# Fitting a nanobody to a charged and greasy surface

Lysine and arginine are awkward partners for a binder. Their tips want water or a polar partner, while their long stems can pack like hydrocarbon. This site on a polymerase beta nucleotidyltransferase domain-containing protein mixes them with aromatic and aliphatic side chains, across helices and an adjoining loop, so a binder must cover greasy surface without stranding a charge.

The structures and binding changes described here are all computed predictions, not experimental observations.

The target: MINENEKQIIITWAKKFNVRELFVFGSSLEKGSDANDIDLAVRGISPGDFFDFQGKLLRFLSKPVDVINLANKSGFTEAIEKNGVKIYEHTA

The starting nanobody: QVQLVESGGGLVQAGGSLRLSCAVSGRISDDYVAGWFRQAPGKEREFVATIDRISGDTLYADSVKGRFTISRDTAKNMVFLQMNSLKIEDTALYYCAVNEISYDIERRRIRYYDYWGQGTQVTVSS

A model of the two together, with the target as the first chain:
């Protein structure tokens, strides 16, 4: 499970990159787990900015981070949207 | 062994300024992200500001953005936190922290090593 400091770092970078929506999924939702990678999914980010965004998270978080771009529709991305927890959404 | 030594804390009136310093020493690579975290009595430790030693990229908690500035001196291996417009709620024990980033060639993955200082007290009075 991601902690509040990790969540704040993730959201702050999402704001800087103008991400529309950001979800947490997979083992990052498990309470009491310490050794997990951070699994994220995002919508509303350009392809070029997506790799830069992932790079910032890899540098600024203390765990390996896996980021999925929801622009690439598949059964996997649909499952993330259904079962993931949205932690950030840009509001106009 | 890696050592982080904080200094610059103290008592200051609301609206005042302080500058915290963190000296990073020992056997540590140049590839790290450094930062400041703080903990007030009865509260959880919270993120304040971080800086990538290599790129100089910075990140700030919303509660301090515009008032605090993190910087580094790569030649002296030091990290600083300039704290302006201090508020009573900024009172806390401030920790320097460093997260060393390394690549595990055999496993083809990034590994992280955390180091923490002892903390320096900042007390803001009315």
């Amino acid at each position: 499970m991601i902690n509040e400091n990790e969540k704040q770092i993730i959201i702050t970078w999402a704001k800087k990159f103008n991400v529309r929506e950001l979800f947490v999924f997979g083992s990052s939702l498990e309470k009491g787990s310490d050794a997990n990678d951070i699994d994220l999914a995002v919508r509303g980010i350009s392809p070029g900015d997506f790799f830069d965004f992932q790079g910032k998270l890899l540098r600024f978080l203390s765990k390996p981070v896996d980021v999925i771009n929801l622009a690439n529709k598949s059964g996997f991305t649909e499952a993330i949207e259904k079962n993931g927890v949205k932690i950030y959404e840009h509001t106009a | 062994q890696v050592q982080l030594v904080e200094s610059g804390g103290g008592l200051v009136q609301a609206g005042g300024s302080l500058r915290l310093s963190c000296a990073v020493s020992g056997r540590i690579s140049d590839d790290y992200v450094a930062g400041w975290f703080r903990q007030a009595p009865g509260k959880e430790r919270e993120f304040v500001a971080t800086i990538d030693r290599i790129s100089g990229d910075t990140l700030y908690a919303d509660s301090v953005k515009g008032r605090f500035t993190i910087s580094r001196d790569t030649a002296k291996n030091m990290v600083f936190l300039q704290m302006n417009s201090l508020k009573i709620e900024d009172t806390a024990l401030y920790y320097c922290a460093v997260n060393e980033i390394s690549y595990d060639i055999e496993r083809r993955r990034i590994r992280y090593y955390d180091y923490w200082g002892q903390g320096t007290q900042v007390t803001v009075s009315s």

Residues are numbered sequentially along each chain, with no antibody scheme. Every substitution was in the binder, and each variant was made from the best design so far.

At the start, the binder's CDR1 and CDR2 loops gathered around target K56, R59 and F60, while CDR3 reached the stretch from target L58 to P64. The framework met target N5, I9 and K15.

## Around the target's R59

By the model's reckoning, the variant with D31N and T50A was a stronger binder than the starting design. In CDR1, the salt bridge from binder D31 to target R59 became a hydrogen bond from asparagine. In CDR2, alanine packed against target F60 as threonine had. Shedding a charge or a hydroxyl may have made the interface cheaper to bury, though neither substitution could be credited alone. Both were carried forward.

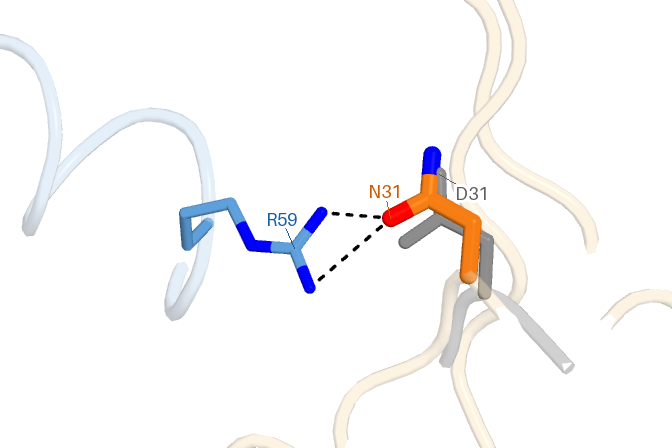
D31N beside target R59, with the old side chain in gray, the new one in orange and the target's residues in blue. These views use one predicted model apiece and draw its polar contacts as dashes; only those that persist from model to model count as bonds in the text.

The binder with D52S and I101L was predicted to underperform the best design so far by a wide margin. D52, in CDR2, had formed a salt bridge with target R59 and rested against F60, while I101, in CDR3, had packed along that same arginine. The variant could not be placed reliably on the target, perhaps because both contacts with R59 were disturbed at once.

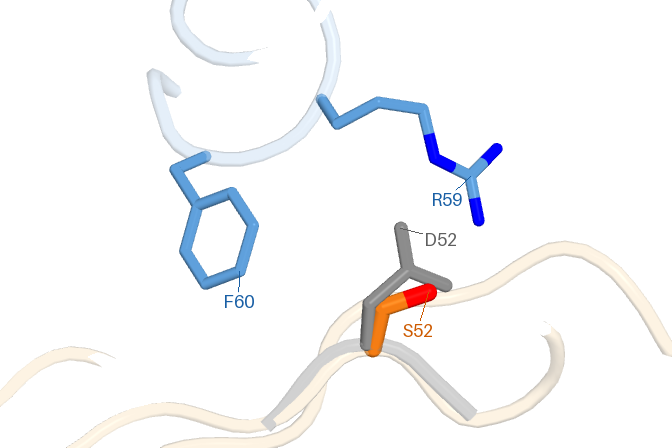
D52S with target R59 and F60, the variant laid onto the earlier design's pose.

The form carrying I51L and D52H gripped the target far less tightly in the model. No convincing complex emerged. Binder I51 had only grazed target F60, which made position 52 the likelier culprit: histidine is bulkier than aspartate and offers arginine no negative charge.

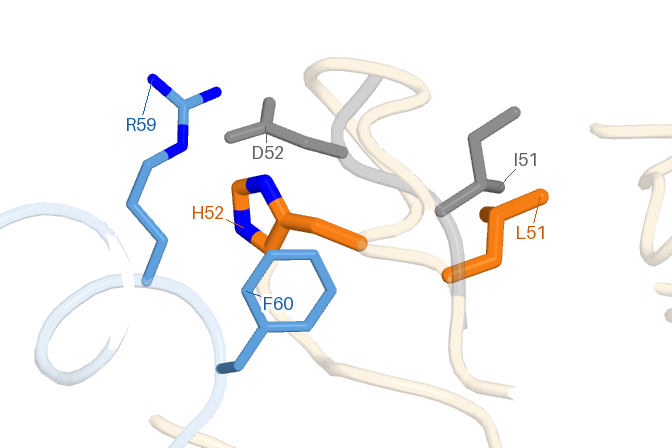
D52H and I51L near target R59 and F60.

The N31E variant was computed to bind much less tightly than the best design so far. Yet glutamate turned the hydrogen bond to target R59 into a salt bridge. Its longer, more flexible side chain may have cost more to hold in place than the charge repaid. An extra ion pair is no guarantee of a better interface.

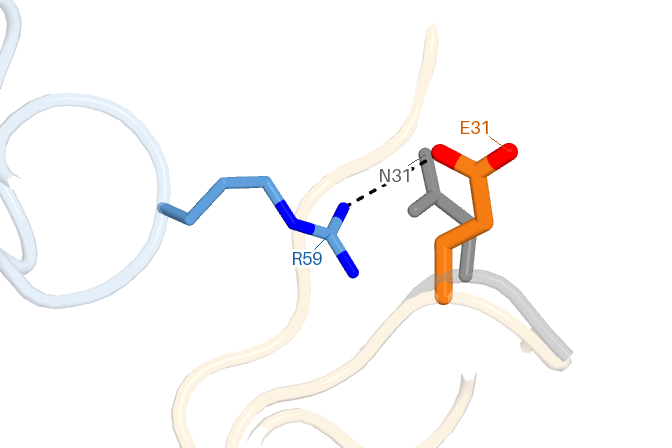
N31E next to target R59.

With I101F and Y112L, the binder was expected to bind far less tightly. Phenylalanine still lay against target R59. Binder Y112, however, had hydrogen-bonded to the backbone of target L58 and covered L61, S62, K63 and P64, whereas leucine merely brushed N5, I9, L61 and S62. Losing both the tyrosine's hydroxyl and its broad ring was the most plausible cause.

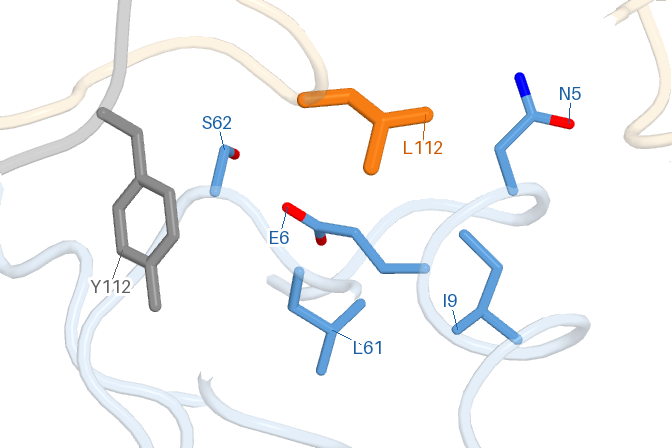
Y112L among target N5, E6, I9, L61 and S62, with the old binder laid onto the new pose.

The model judged the variant with D52R and I101Q a much weaker binder than the best design so far. It found no dependable binding arrangement. Arginine put a positive charge where the binder's aspartate had paired with target R59, and glutamine made that residue's hydrophobic neighbor polar. Either could have been damaging.

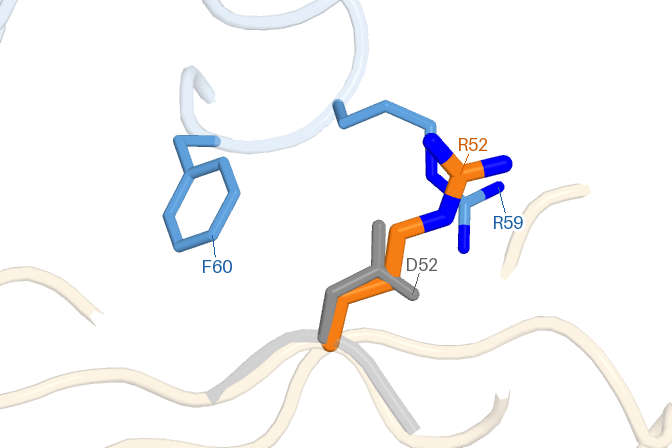
D52R with target R59 and F60, the variant overlaid on the earlier design's pose.

The binder with N31Y and I51F fell far short of the best design so far in predicted binding. Its position on the target became uncertain. Large rings replaced the asparagine that hydrogen-bonded to target R59 and an isoleucine at the fringe of F60. Crowding, at the interface or within the nanobody, was a possible reason.

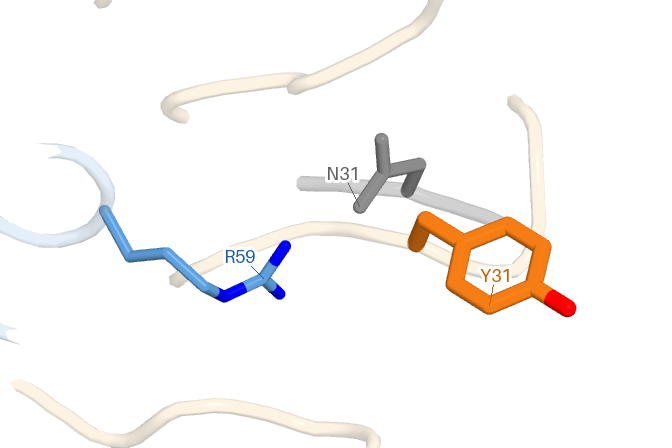
N31Y beside target R59.

## The CDR3 flank and the target's K56

The R109N form had a much looser predicted grip on the target. Binder R109, in CDR3, had made no consistent contact, yet changing it alone left the model unable to settle on a complex. The contacts did not explain this, although an effect on the loop's shape was conceivable.

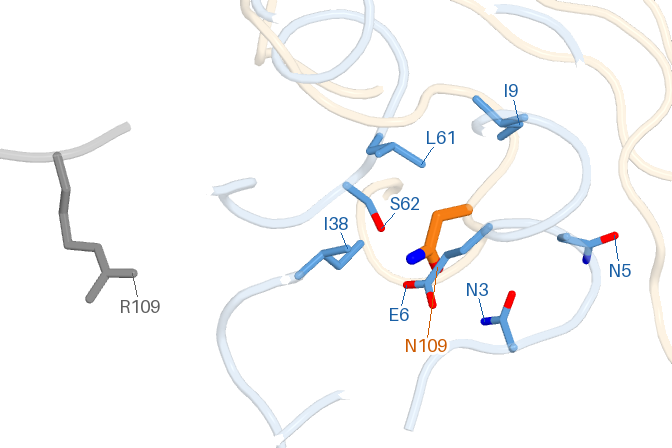
R109N near target N3, N5, E6, I9, I38, L61 and S62, the variant laid onto the earlier design's pose.

The variant with D57S and R109I bound less tightly than the best design so far, according to the model. In CDR2, serine kept the packing against target F60 but replaced a salt bridge to K56 with a hydrogen bond, which may account for the drop. Isoleucine at binder position 109 made no lasting contact either, but the complex held, so arginine was not strictly required there.

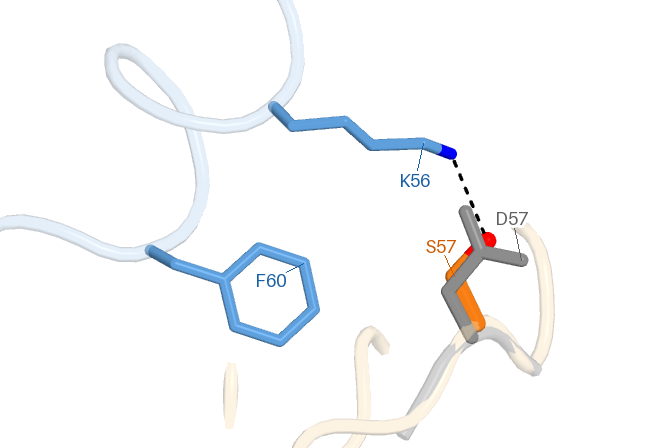
D57S with target K56 and F60.

With R109S and I110L, the binder was expected to hold on much more weakly. Neither CDR3 residue had been steadily touching the target in the best design so far, yet the variant had no trustworthy placement. Alongside R109N, this suggested that small polar residues suit position 109 poorly, though I110L may have contributed.

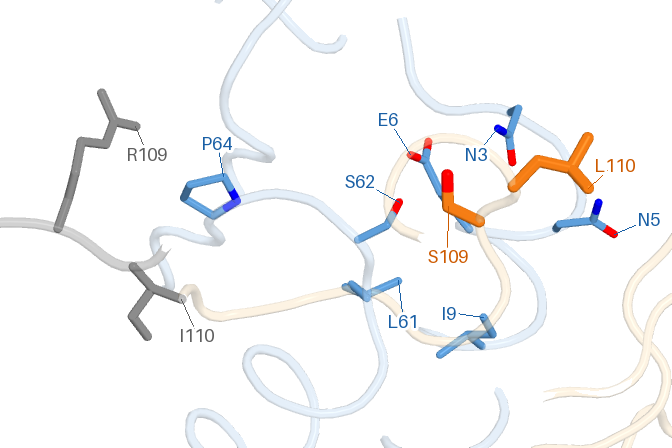
R109S and I110L near target N3, N5, E6, I9, L61, S62 and P64, the variant overlaid on the earlier design's pose.

By the model's reckoning, the D114K variant was a stronger binder than the best design so far. This CDR3 aspartate had only skimmed target S62, and lysine found no regular partner, so no new contact explained the gain. Reversing the charge might have altered longer-range electrostatics or the loop's conformation. D114K was carried forward, joining D31N and T50A.

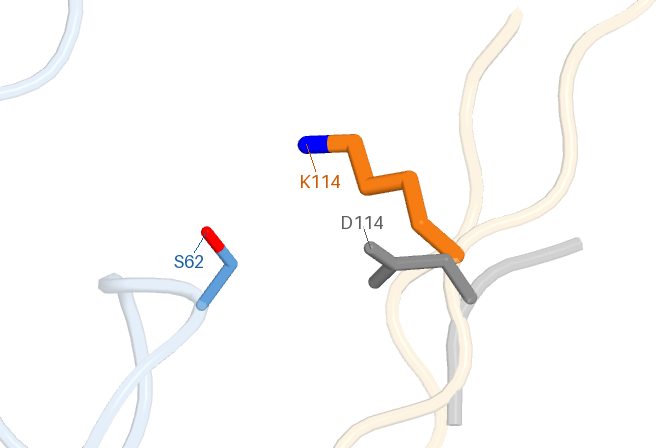
D114K near target S62.

The binder with D57Y and Y112E was predicted to underperform the best design so far severely. No reliable complex formed in the model. One substitution removed the acid paired with target K56. The other put a flexible, charged side chain where tyrosine had bonded to the backbone of target L58 and lain across S62, K63 and P64. Their separate costs could not be told apart.

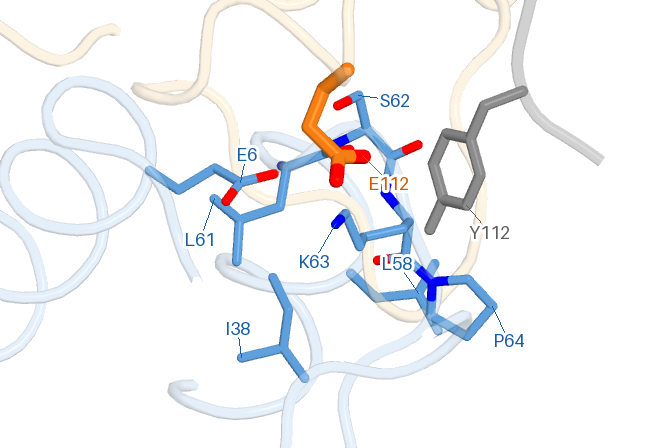
Y112E among target E6, I38, L58, L61, S62, K63 and P64, the variant laid onto the earlier design's pose.

## The helical face and the neighboring loop

The form with L59Y and N99H gripped the target far less tightly in the model, which could not position it with confidence. Binder L59, in CDR2, had nestled among target I9, T12, W13, K16 and F60. Binder N99, in CDR3, had hydrogen-bonded to the backbone of target L61 and packed against S62. Both replacements were larger rings, which may not have fitted these close quarters.

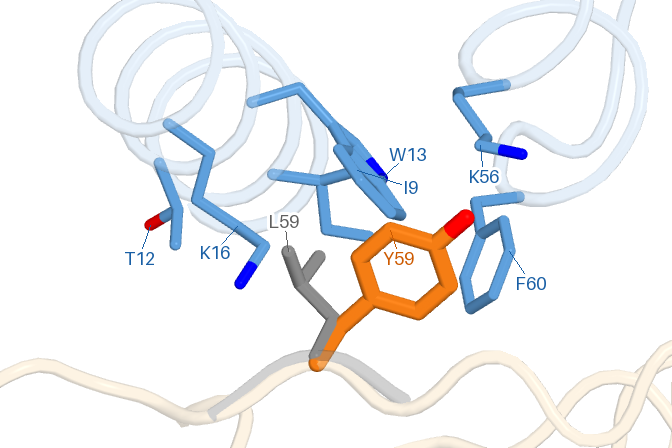
L59Y among target I9, T12, W13, K16, K56 and F60, the variant overlaid on the earlier design's pose.

The variant with N31D and Y112S was computed to bind much less tightly than the best design so far. Aspartate restored the salt bridge to target R59. Serine hydrogen-bonded to the backbone of target L61, but gave up the tyrosine's bond to L58 and its loop packing.

Other contacts shifted too. Binder N99 moved its backbone hydrogen bond from target L61 to F60 and left S62, binder D57 stopped packing on F60, and binder R109 gained a salt bridge with target D37 and contact with P64. The new contacts apparently could not make up for the missing ring, though the returning aspartate may have shared the blame.

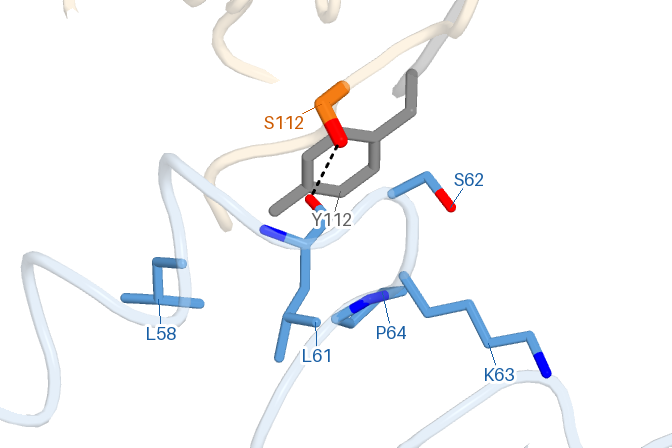
Y112S with target L58, L61, S62, K63 and P64.

With D52Q and D57V, the binder was expected to bind far less tightly. It lost any well-defined position on the target. The two aspartates had paired with target R59 and K56, respectively, while flanking F60, and neutral replacements could supply neither salt bridge. Every variant that changed D52 had fared similarly, though each carried a second substitution.

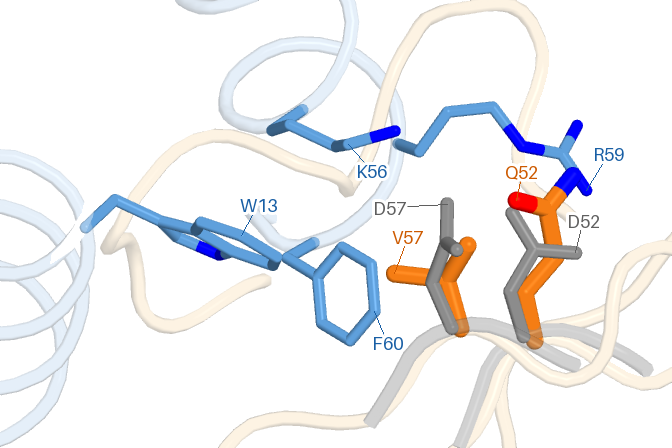
D52Q and D57V with target W13, K56, R59 and F60, the variant laid onto the earlier design's pose.

The model rated the variant with V33A and L59P a much weaker binder than the best design so far. It offered no credible complex. Alanine shortened a CDR1 side chain that had packed against target R59 and F60. Proline removed the leucine's reach toward target I9 and W13, and may also have distorted the binder's backbone.

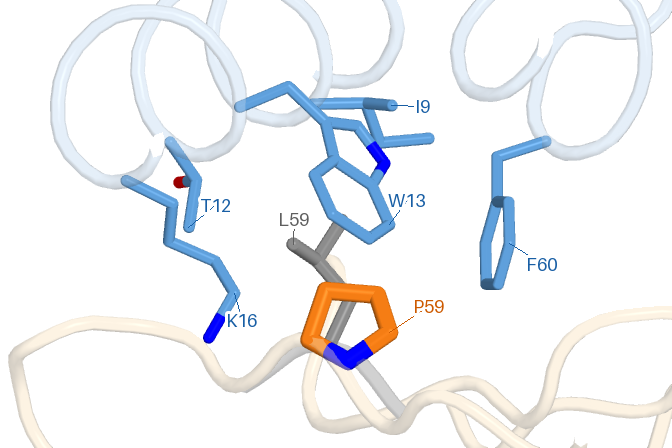
L59P among target I9, T12, W13, K16 and F60, the variant overlaid on the earlier design's pose.

The binder with I54F and I101V trailed far behind the best design so far in predicted binding. Position 54, in CDR2, hardly reached target R59 with either side chain. The shorter valine at 101 no longer packed on R59 and only brushed target L58.

Binder F47 gained a backbone hydrogen bond to target Q8, and binder N99 again switched from target L61 to F60. Meanwhile, binder D57 and I110 lost their packing on target F60 and L58, respectively. Shortening position 101 may have let the interface slip, though I54F could not be cleared.

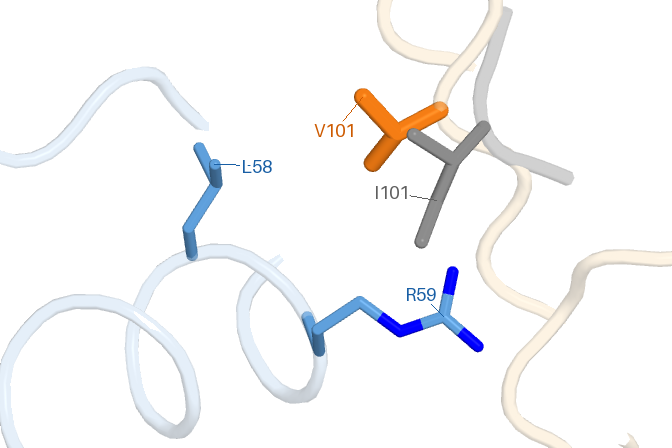
I101V beside target L58 and R59.

The form with A50L and S102T gripped the target more tightly in the model than the best design so far. Alanine at binder position 50 had touched target F60, and leucine kept that contact while also reaching I9. Position 102, in CDR3, had no persistent contact before or after. Filling the space between two hydrophobic residues was the likelier source of the gain, although it was not tested alone. Both substitutions were kept.

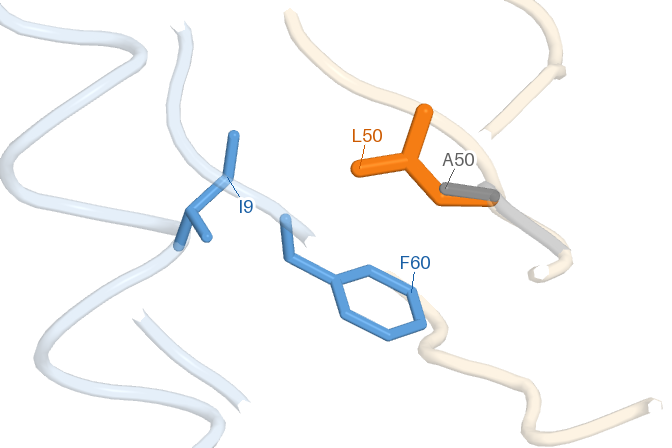
A50L with target I9 and F60.

## The whole interface

That variant was the best overall, differing from the start by D31N, T50L, S102T and D114K. It was predicted to bind far better than the starting nanobody, with a confidently modelled interface.

Its sequence: QVQLVESGGGLVQAGGSLRLSCAVSGRISDNYVAGWFRQAPGKEREFVALIDRISGDTLYADSVKGRFTISRDTAKNMVFLQMNSLKIEDTALYYCAVNEITYDIERRRIRYYKYWGQGTQVTVSS

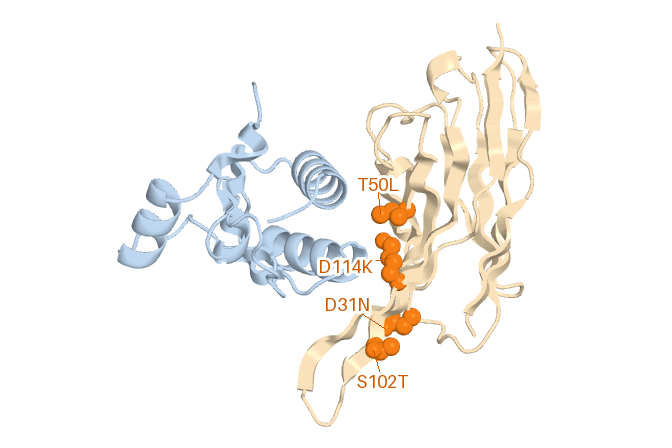
The final complex, with the target in pale blue, the binder in pale orange and the side chains that differ from the start as orange spheres.

## What this target wants

The predictions favor a mixed setting for target R59: an aspartate at binder position 52, a neutral asparagine at 31, and packing from V33 and I101. Binder D57 and D62 supply acids for target K56 and K15. The greasy patch around target I9, W13 and F60 appears to suit leucines at binder positions 50 and 59, with framework F47 covering I9 and F37, R45 and F47 meeting target N5.

Along target L58 to P64, the model prefers tyrosine at binder position 112, which combines a hydrogen bond to the target backbone with broad packing, supported by N99. It also favors lysine over aspartate at 114, for reasons the contacts leave open.

The predictions argue against glutamate at 31 and asparagine at 109. Less directly, since these came in pairs, they discourage removing the acids at 52 and 57, replacing the ring at 112, putting tyrosine or proline at 59, and shortening 101.